User: The target is an NAD(P)-binding domain-containing protein from Mesangiospermae.

Target sequence: MLLFHGNLDQFYKADRGAHNYYLEKGIVDGRPDHILNLIHYEDAASLSVAIMKKKFRGQIYLGCDDHPLSRQEMMDLVNKSGKFSKKFDKFTGTDGPLGKRLSNTRTRQEVGWEPKYPSFARFLESRI

Starting nanobody, numbered sequentially along the chain: EVQLVESGGGLVQAGGSLRLSCVASGIISSDHIMAWYRQPPGNERDWVATIFADLLYYADSVKGRFTVSRDNAKNTLYLQMNSLEPEDTATYYCWDFMKRIWGQGTLVTVSS

The predicted pose of the binder on its target:
Amino acid sequence: MLLFHGNLDQFYKADRGAHNYYLEKGIVDGRPDHILNLIHYEDAASLSVAIMKKKFRGQIYLGCDDHPLSRQEMMDLVNKSGKFSKKFDKFTGTDGPLGKRLSNTRTRQEVGWEPKYPSFARFLESRI
Amino acid sequence: EVQLVESGGGLVQAGGSLRLSCVASGIISSDHIMAWYRQPPGNERDWVATIFADLLYYADSVKGRFTVSRDNAKNTLYLQMNSLEPEDTATYYCWDFMKRIWGQGTLVTVSS
Repeated sequence: MLLFHGNLDQFYKADRGAHNYYLEKGIVDGRPDHILNLIHYEDAASLSVAIMKKKFRGQIYLGCDDHPLSRQEMMDLVNKSGKFSKKFDKFTGTDGPLGKRLSNTRTRQEVGWEPKYPSFARFLESRI
Repeated sequence: EVQLVESGGGLVQAGGSLRLSCVASGIISSDHIMAWYRQPPGNERDWVATIFADLLYYADSVKGRFTVSRDNAKNTLYLQMNSLEPEDTATYYCWDFMKRIWGQGTLVTVSS
């Protein structure tokens, strides 16, 4: 079974995802050290198909890229990249869940799948 | 709580077409990974197609004949089935990966 951790802010592409939402807001009432376990849209789709084709049963696979990062780390990368017309200002929150850094090692090994974008940083280095 | 309801199944002659619908009682955003499965009589459920945002994937047995799509305004997932063959006879289910729920299924029977 494929488990995408938590919610919709895990998935991203150039113009979609938590980074785009935070850019649009500029100032966000959320804790900067909350950990995101991101995955690019293409990688989420390819992983889902790979698991479906193999008909795995009774197993839980985590759907995330190789490099969990905090909200702050994500937005520092966005601001540094020079690939966005807006700059993110700041997170103002101090409360809420910290999250956990998840590993996709079992997913990669057992499913035989590798993300095209192993990290958000690598995605930003590539073409948007 | 989200529920999925499939419809559009029926009896059709080989070579014919059907369009299945899967209506959700809650929002199916483009960020939900949605899929169609089918269960032939006496067999396990087999994957048919997956849609995620603009990304579309098909099982080899249906590629070129079936098209999956969604209308987010109507919370509806579609499966357009063309050039139907008797081997396509099955109960068709939709699946939401995020909510981990199945619909009740809709029966498609393809006669020769």

All structures and binding effects discussed here are computed, not measured.

How does S29A+I33L in the nanobody fare?

Expert: Both positions lie in CDR1, where S29 grazes target L8 and I33 rests against target F4 and S48. The design ranks about level with the start, which remains the current lead. A29 brushes target R16, while L33 keeps F4 and trades S48 for target A44 and A45. Binder D31, F97 and M98 each lose some packing, which may offset anything leucine adds.

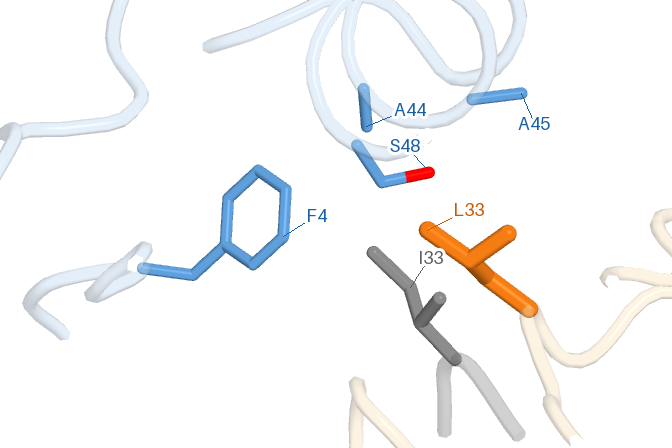
I33L beside target F4, A44, A45 and S48, with the old side chain in gray, the new one in orange and target residues in blue. In every panel, a dashed line is a polar contact in that particular model; only those that persist from model to model count as bonds in the text.

User: What about F52I+Y57F in CDR2?

Expert: Binder F52 sits among target F11, Y41, A44 and A45, and Y57 lies on target A45 and V49. The pair is computed to be unfavorable. Neither new side chain can be placed reliably, so the cost could come from losing the ring at 52, the hydroxyl at 57, or both.

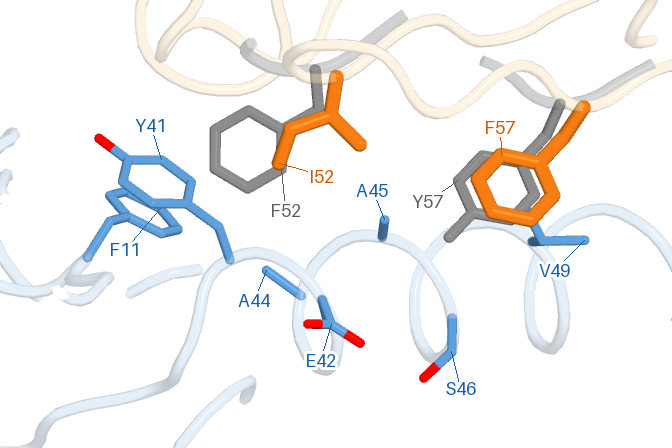
F52I+Y57F with target F11, Y41, A44, A45 and V49.

User: And F52W+F97Y, where both positions stay aromatic?

Expert: F52 occupies the patch around target F11 and Y41, while F97 in CDR3 touches target L2 and M52. This is a predicted loss, with no dependable geometry to inspect. Tryptophan may be too bulky, and tyrosine may bring a hydroxyl into nonpolar surroundings, but this design cannot separate the two.

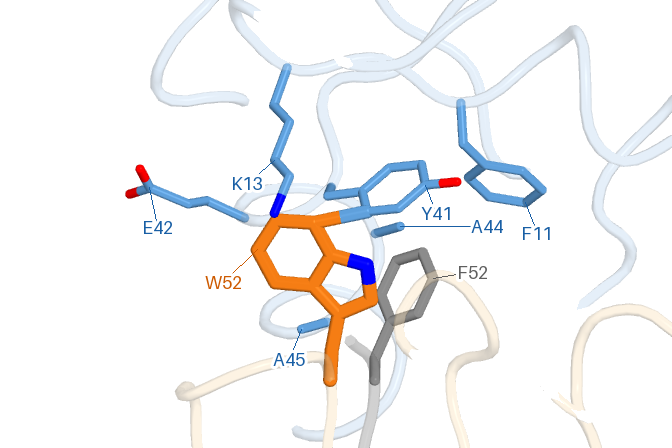
F52W among target F11, K13, Y41, A44 and A45.

User: What does I33E do?

Expert: It puts an acid where isoleucine meets target F4 and S48. The design ranks worse than the current lead. The glutamate's position is uncertain, but burying a charge beside a phenylalanine would probably cost it its water without supplying a partner.

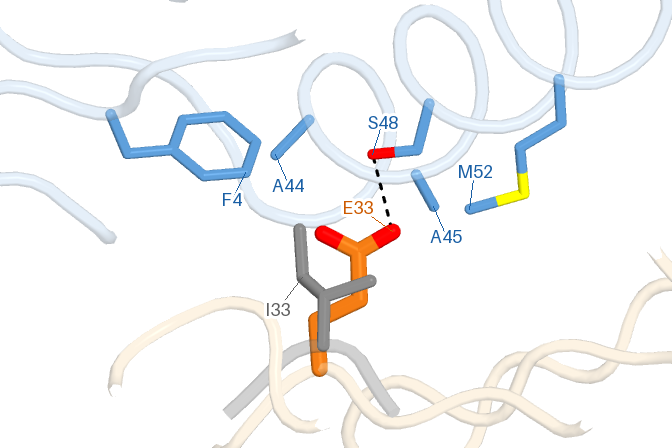
I33E near target F4, A44, S48 and M52.

User: How about I33Y+A35V?

Expert: Both mutations enlarge CDR1 side chains: I33, against target F4 and S48, and A35, against target M52. The result is a predicted loss. No trustworthy pose emerges, though crowding at either site could plausibly hold the nanobody off the target helix.

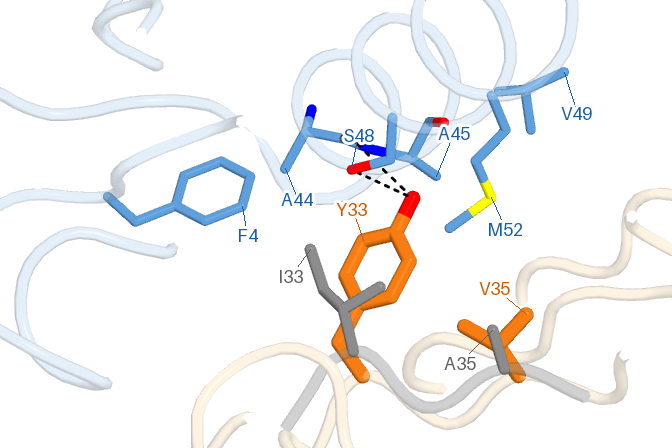
I33Y+A35V with target F4, S48, V49 and M52.

User: What happens with F52W alone?

Expert: A larger indole replaces the phenyl ring that contacts target F11, Y41, A44 and A45. The mutation is computed to be unfavorable, so it is harmful even without F97Y. Its contacts are unresolved, but the likely lesson is that being aromatic is not enough here, and that ring size and shape matter too.

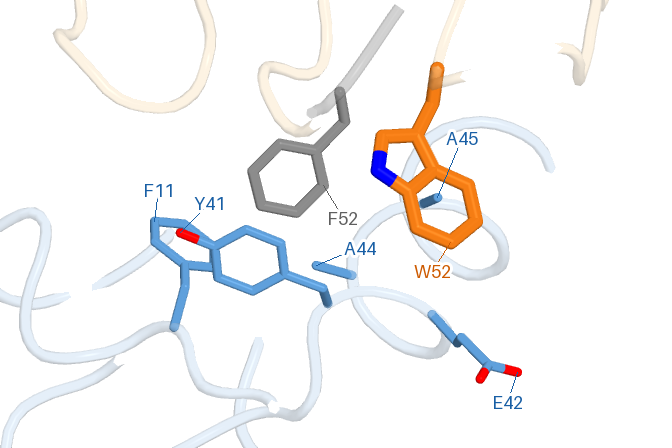
F52W beside target F11, Y41, E42, A44 and A45.

User: And I33L+L55D?

Expert: I33 touches target F4 and S48, and L55 in CDR2 leans on target Y41 and E42. Together the mutations rank worse, and their placement is unclear. Since I33L is tolerated alongside S29A, suspicion falls on L55D, which removes a hydrophobic side chain and may put a negative charge next to target E42.

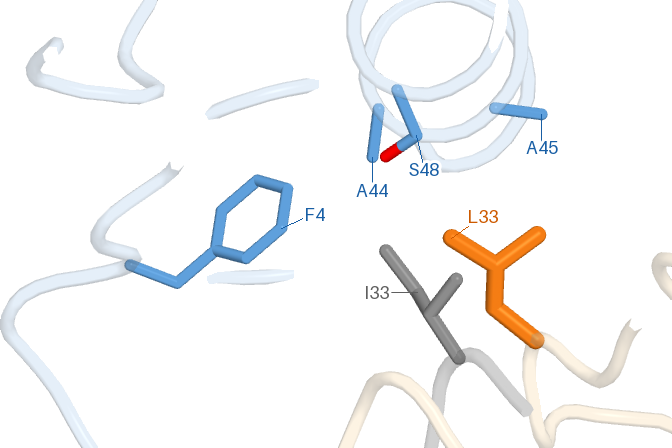
I33L with target F4, A44, A45 and S48.

User: What comes of F52Y+L55V?

Expert: These CDR2 residues share target Y41, with F52 also reaching target F11, A44 and A45, and L55 reaching target E42. The ranking is essentially unchanged, so the starting design stays the current lead. There is no reliable model of the new contacts. Tyrosine keeps a six-membered ring and valine stays hydrophobic, which may explain the tolerance, although opposite effects could also cancel.

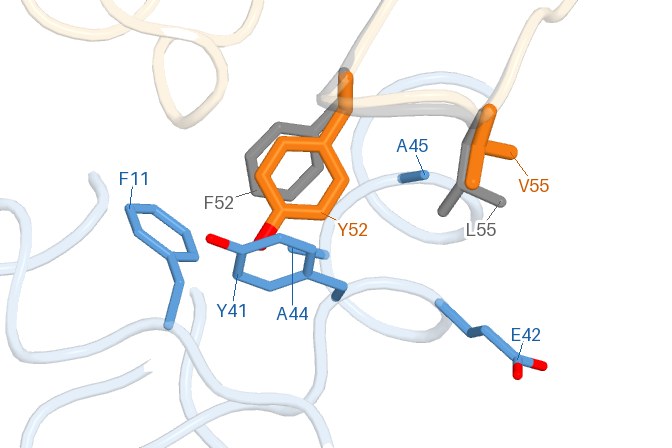
F52Y+L55V laid onto the earlier design's pose, with target F11, Y41, E42, A44 and A45.

User: How does I33V compare?

Expert: It trims one carbon from the side chain lying against target F4 and S48. That gives a predicted loss. The structure is too uncertain to show why, but valine may be too short to fill a space that isoleucine, and apparently leucine, can occupy.

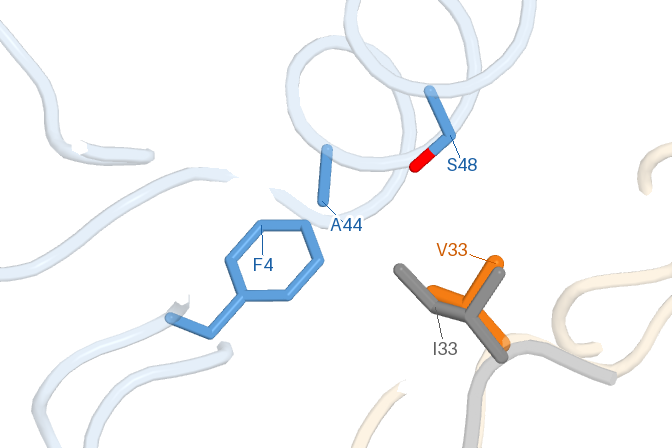
I33V next to target F4, A44 and S48.

User: What about I33R+F97L?

Expert: I33 contacts target F4 and S48, while the F97 ring covers target L2 and M52. The design ranks worse. With no firm pose, I can only infer that a long, charged arginine suits this largely nonpolar site poorly, or that leucine covers less surface than the ring it replaces.

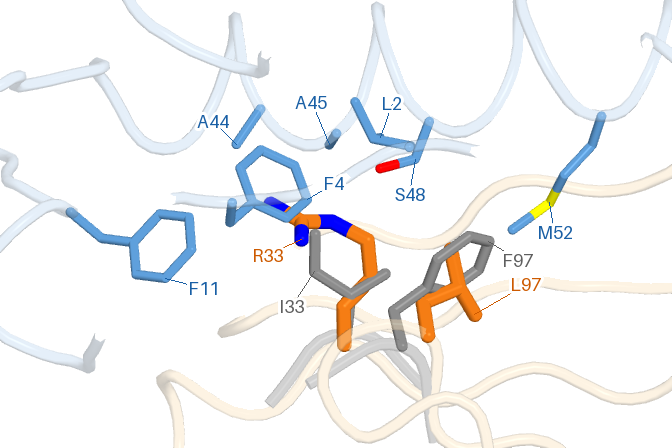
I33R+F97L laid onto the earlier design's pose, with target L2, F4, S48 and M52.

User: And F52N+Y57T?

Expert: The two CDR2 rings span target F11 and the helical residues Y41, A44, A45 and V49. Exchanging them for small polar side chains is computed to be unfavorable. The new arrangement is not well defined, but much of the hydrophobic cover over that helix probably disappears.

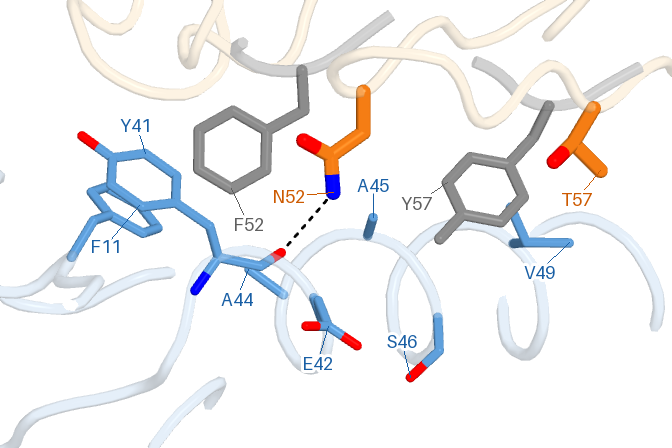
F52N+Y57T with target F11, Y41, A44, A45 and V49.

User: What does S29T+S30E do in CDR1?

Expert: S29 makes glancing contact with target L8, and S30 hydrogen-bonds to target R16. This design ranks better and becomes the current lead. T29 has no lasting contact, and E30 only skims R16. Binder D31 also loses its hydrogen bond to target Y41, while F97 and M98 come away from target L2 and F4, respectively. These contacts do not explain the gain. General attraction between glutamate and the arginine is possible, but neither mutation is tested alone.

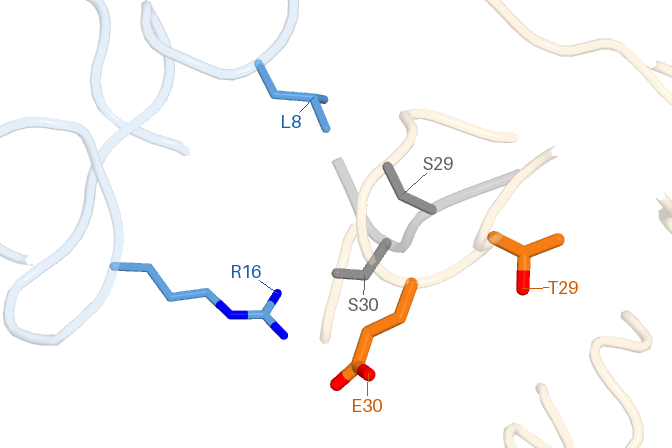
S29T+S30E near target L8 and R16.

User: With those carried forward, how does Y57K+M98L fare?

Expert: In the current lead, Y57 lies across target A45 and V49, and M98 in CDR3 touches target F11. The outcome is a predicted loss. K57 keeps only V49, and L98 shifts to target L8. Binder D31 regains its hydrogen bond to target Y41 and A35 meets target M52, but binder T50 leaves V49. Reduced packing on the helix or on F11 may outweigh the added contacts.

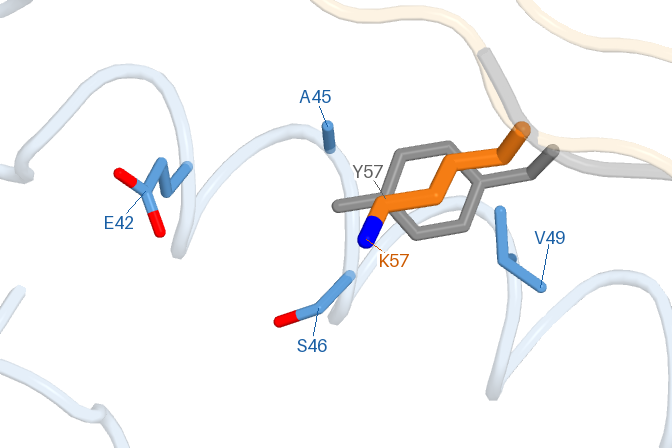
Y57K beside target E42, A45, S46 and V49.

User: What about A53E+K99A?

Expert: A53 in CDR2 rests on target Y41, whereas K99 in CDR3 has no persistent contact with the target. The pair is computed to be favorable and becomes the current lead. E53 keeps Y41 and forms salt bridges with target K13 and R16, while A99 stays clear of the interface. Binder D54 gains a hydrogen bond to Y41, and M98 reaches target L8. Pairing an acid with two basic residues is the likeliest reason, though this design alone cannot assign the credit.

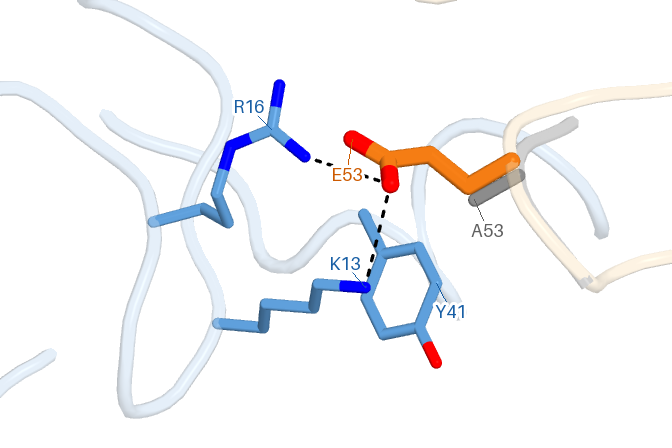
A53E with target K13, R16 and Y41.

User: And T29I+R100I on that background?

Expert: T29 makes no stable contact, and R100 in CDR3 lies against target M1. There is no appreciable predicted change, so the current lead stands. I29 still finds no partner, and I100 keeps the M1 contact. That contact may depend more on the side chain's carbon atoms than on its charge.

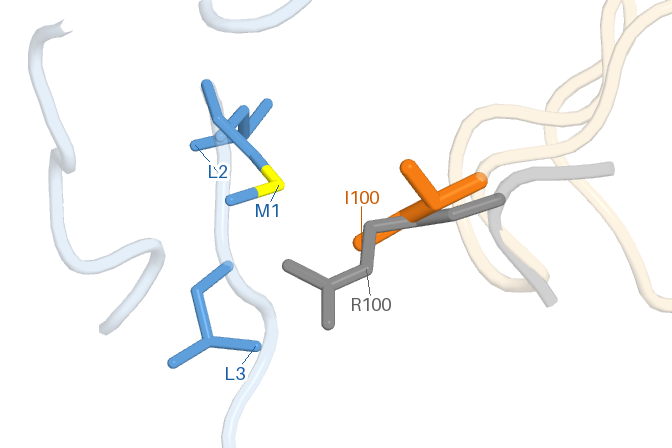
R100I beside target M1, L2 and L3.

User: What does A99K do?

Expert: It restores the original CDR3 lysine in place of an alanine that has no consistent target contact. This is a predicted gain, making it the current lead. K99 does not engage the target either, but binder A35 now meets target M52 and F97 reaches target I51. The effect is presumably indirect, perhaps through the shape of the loop. The design also differs from the S29T+S30E lead only by A53E, which supports crediting the earlier gain to the glutamate.

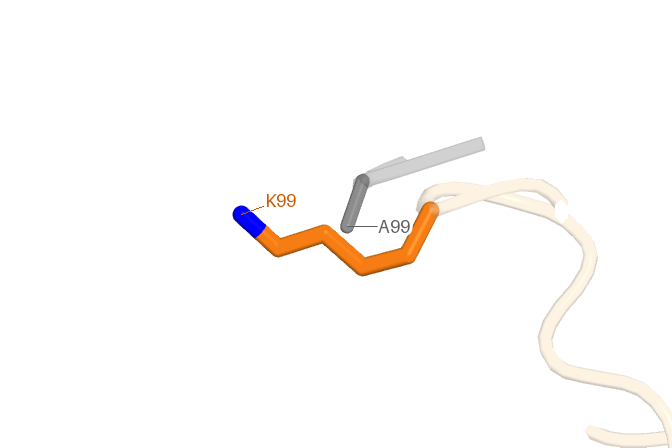
A99K, with no target residue near enough to be drawn.

User: Which design is best overall?

Expert: The current lead, carrying S29T+S30E+A53E, ranks far better than the start, and its interface is predicted with moderate confidence.

Final sequence: EVQLVESGGGLVQAGGSLRLSCVASGIITEDHIMAWYRQPPGNERDWVATIFEDLLYYADSVKGRFTVSRDNAKNTLYLQMNSLEPEDTATYYCWDFMKRIWGQGTLVTVSS

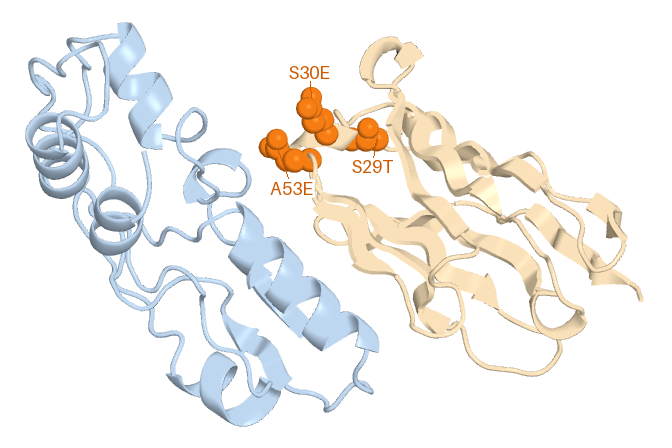
The whole final complex, with the target in pale blue, the binder in pale orange and side chains that differ from the start as orange spheres.

User: What does this target want from a binder?

Expert: The predictions favor a hydrophobic core with acidic residues at its edge. In the core, binder I33 fits against target F4, A44 and S48, and F52 against target F11, Y41 and A45. Position 33 seems to need an aliphatic side chain of isoleucine's size, and position 52 a single aromatic ring. Leucine at 33 and tyrosine at 52 are each tolerated in one paired design.

Around them, binder L55 and Y57 cover the target helix from Y41 to V49, F97 spans target L2, F4, S48, I51 and M52, and M98 touches target F11. Keeping these nonpolar or aromatic looks preferable, though the evidence comes from paired mutations. Framework Y37 and W47 also rest on target M52, but are untested.

At the edge, the predictions favor glutamate at binder 53, within reach of target K13 and R16. They also favor binder T29 with E30, and lysine over alanine at 99, for reasons the contacts leave open. They argue against shortening or charging position 33 and against tryptophan at 52. Less directly, they discourage added bulk at 33 and 35, an acid at 55, and removing the rings at 52, 57 and 97.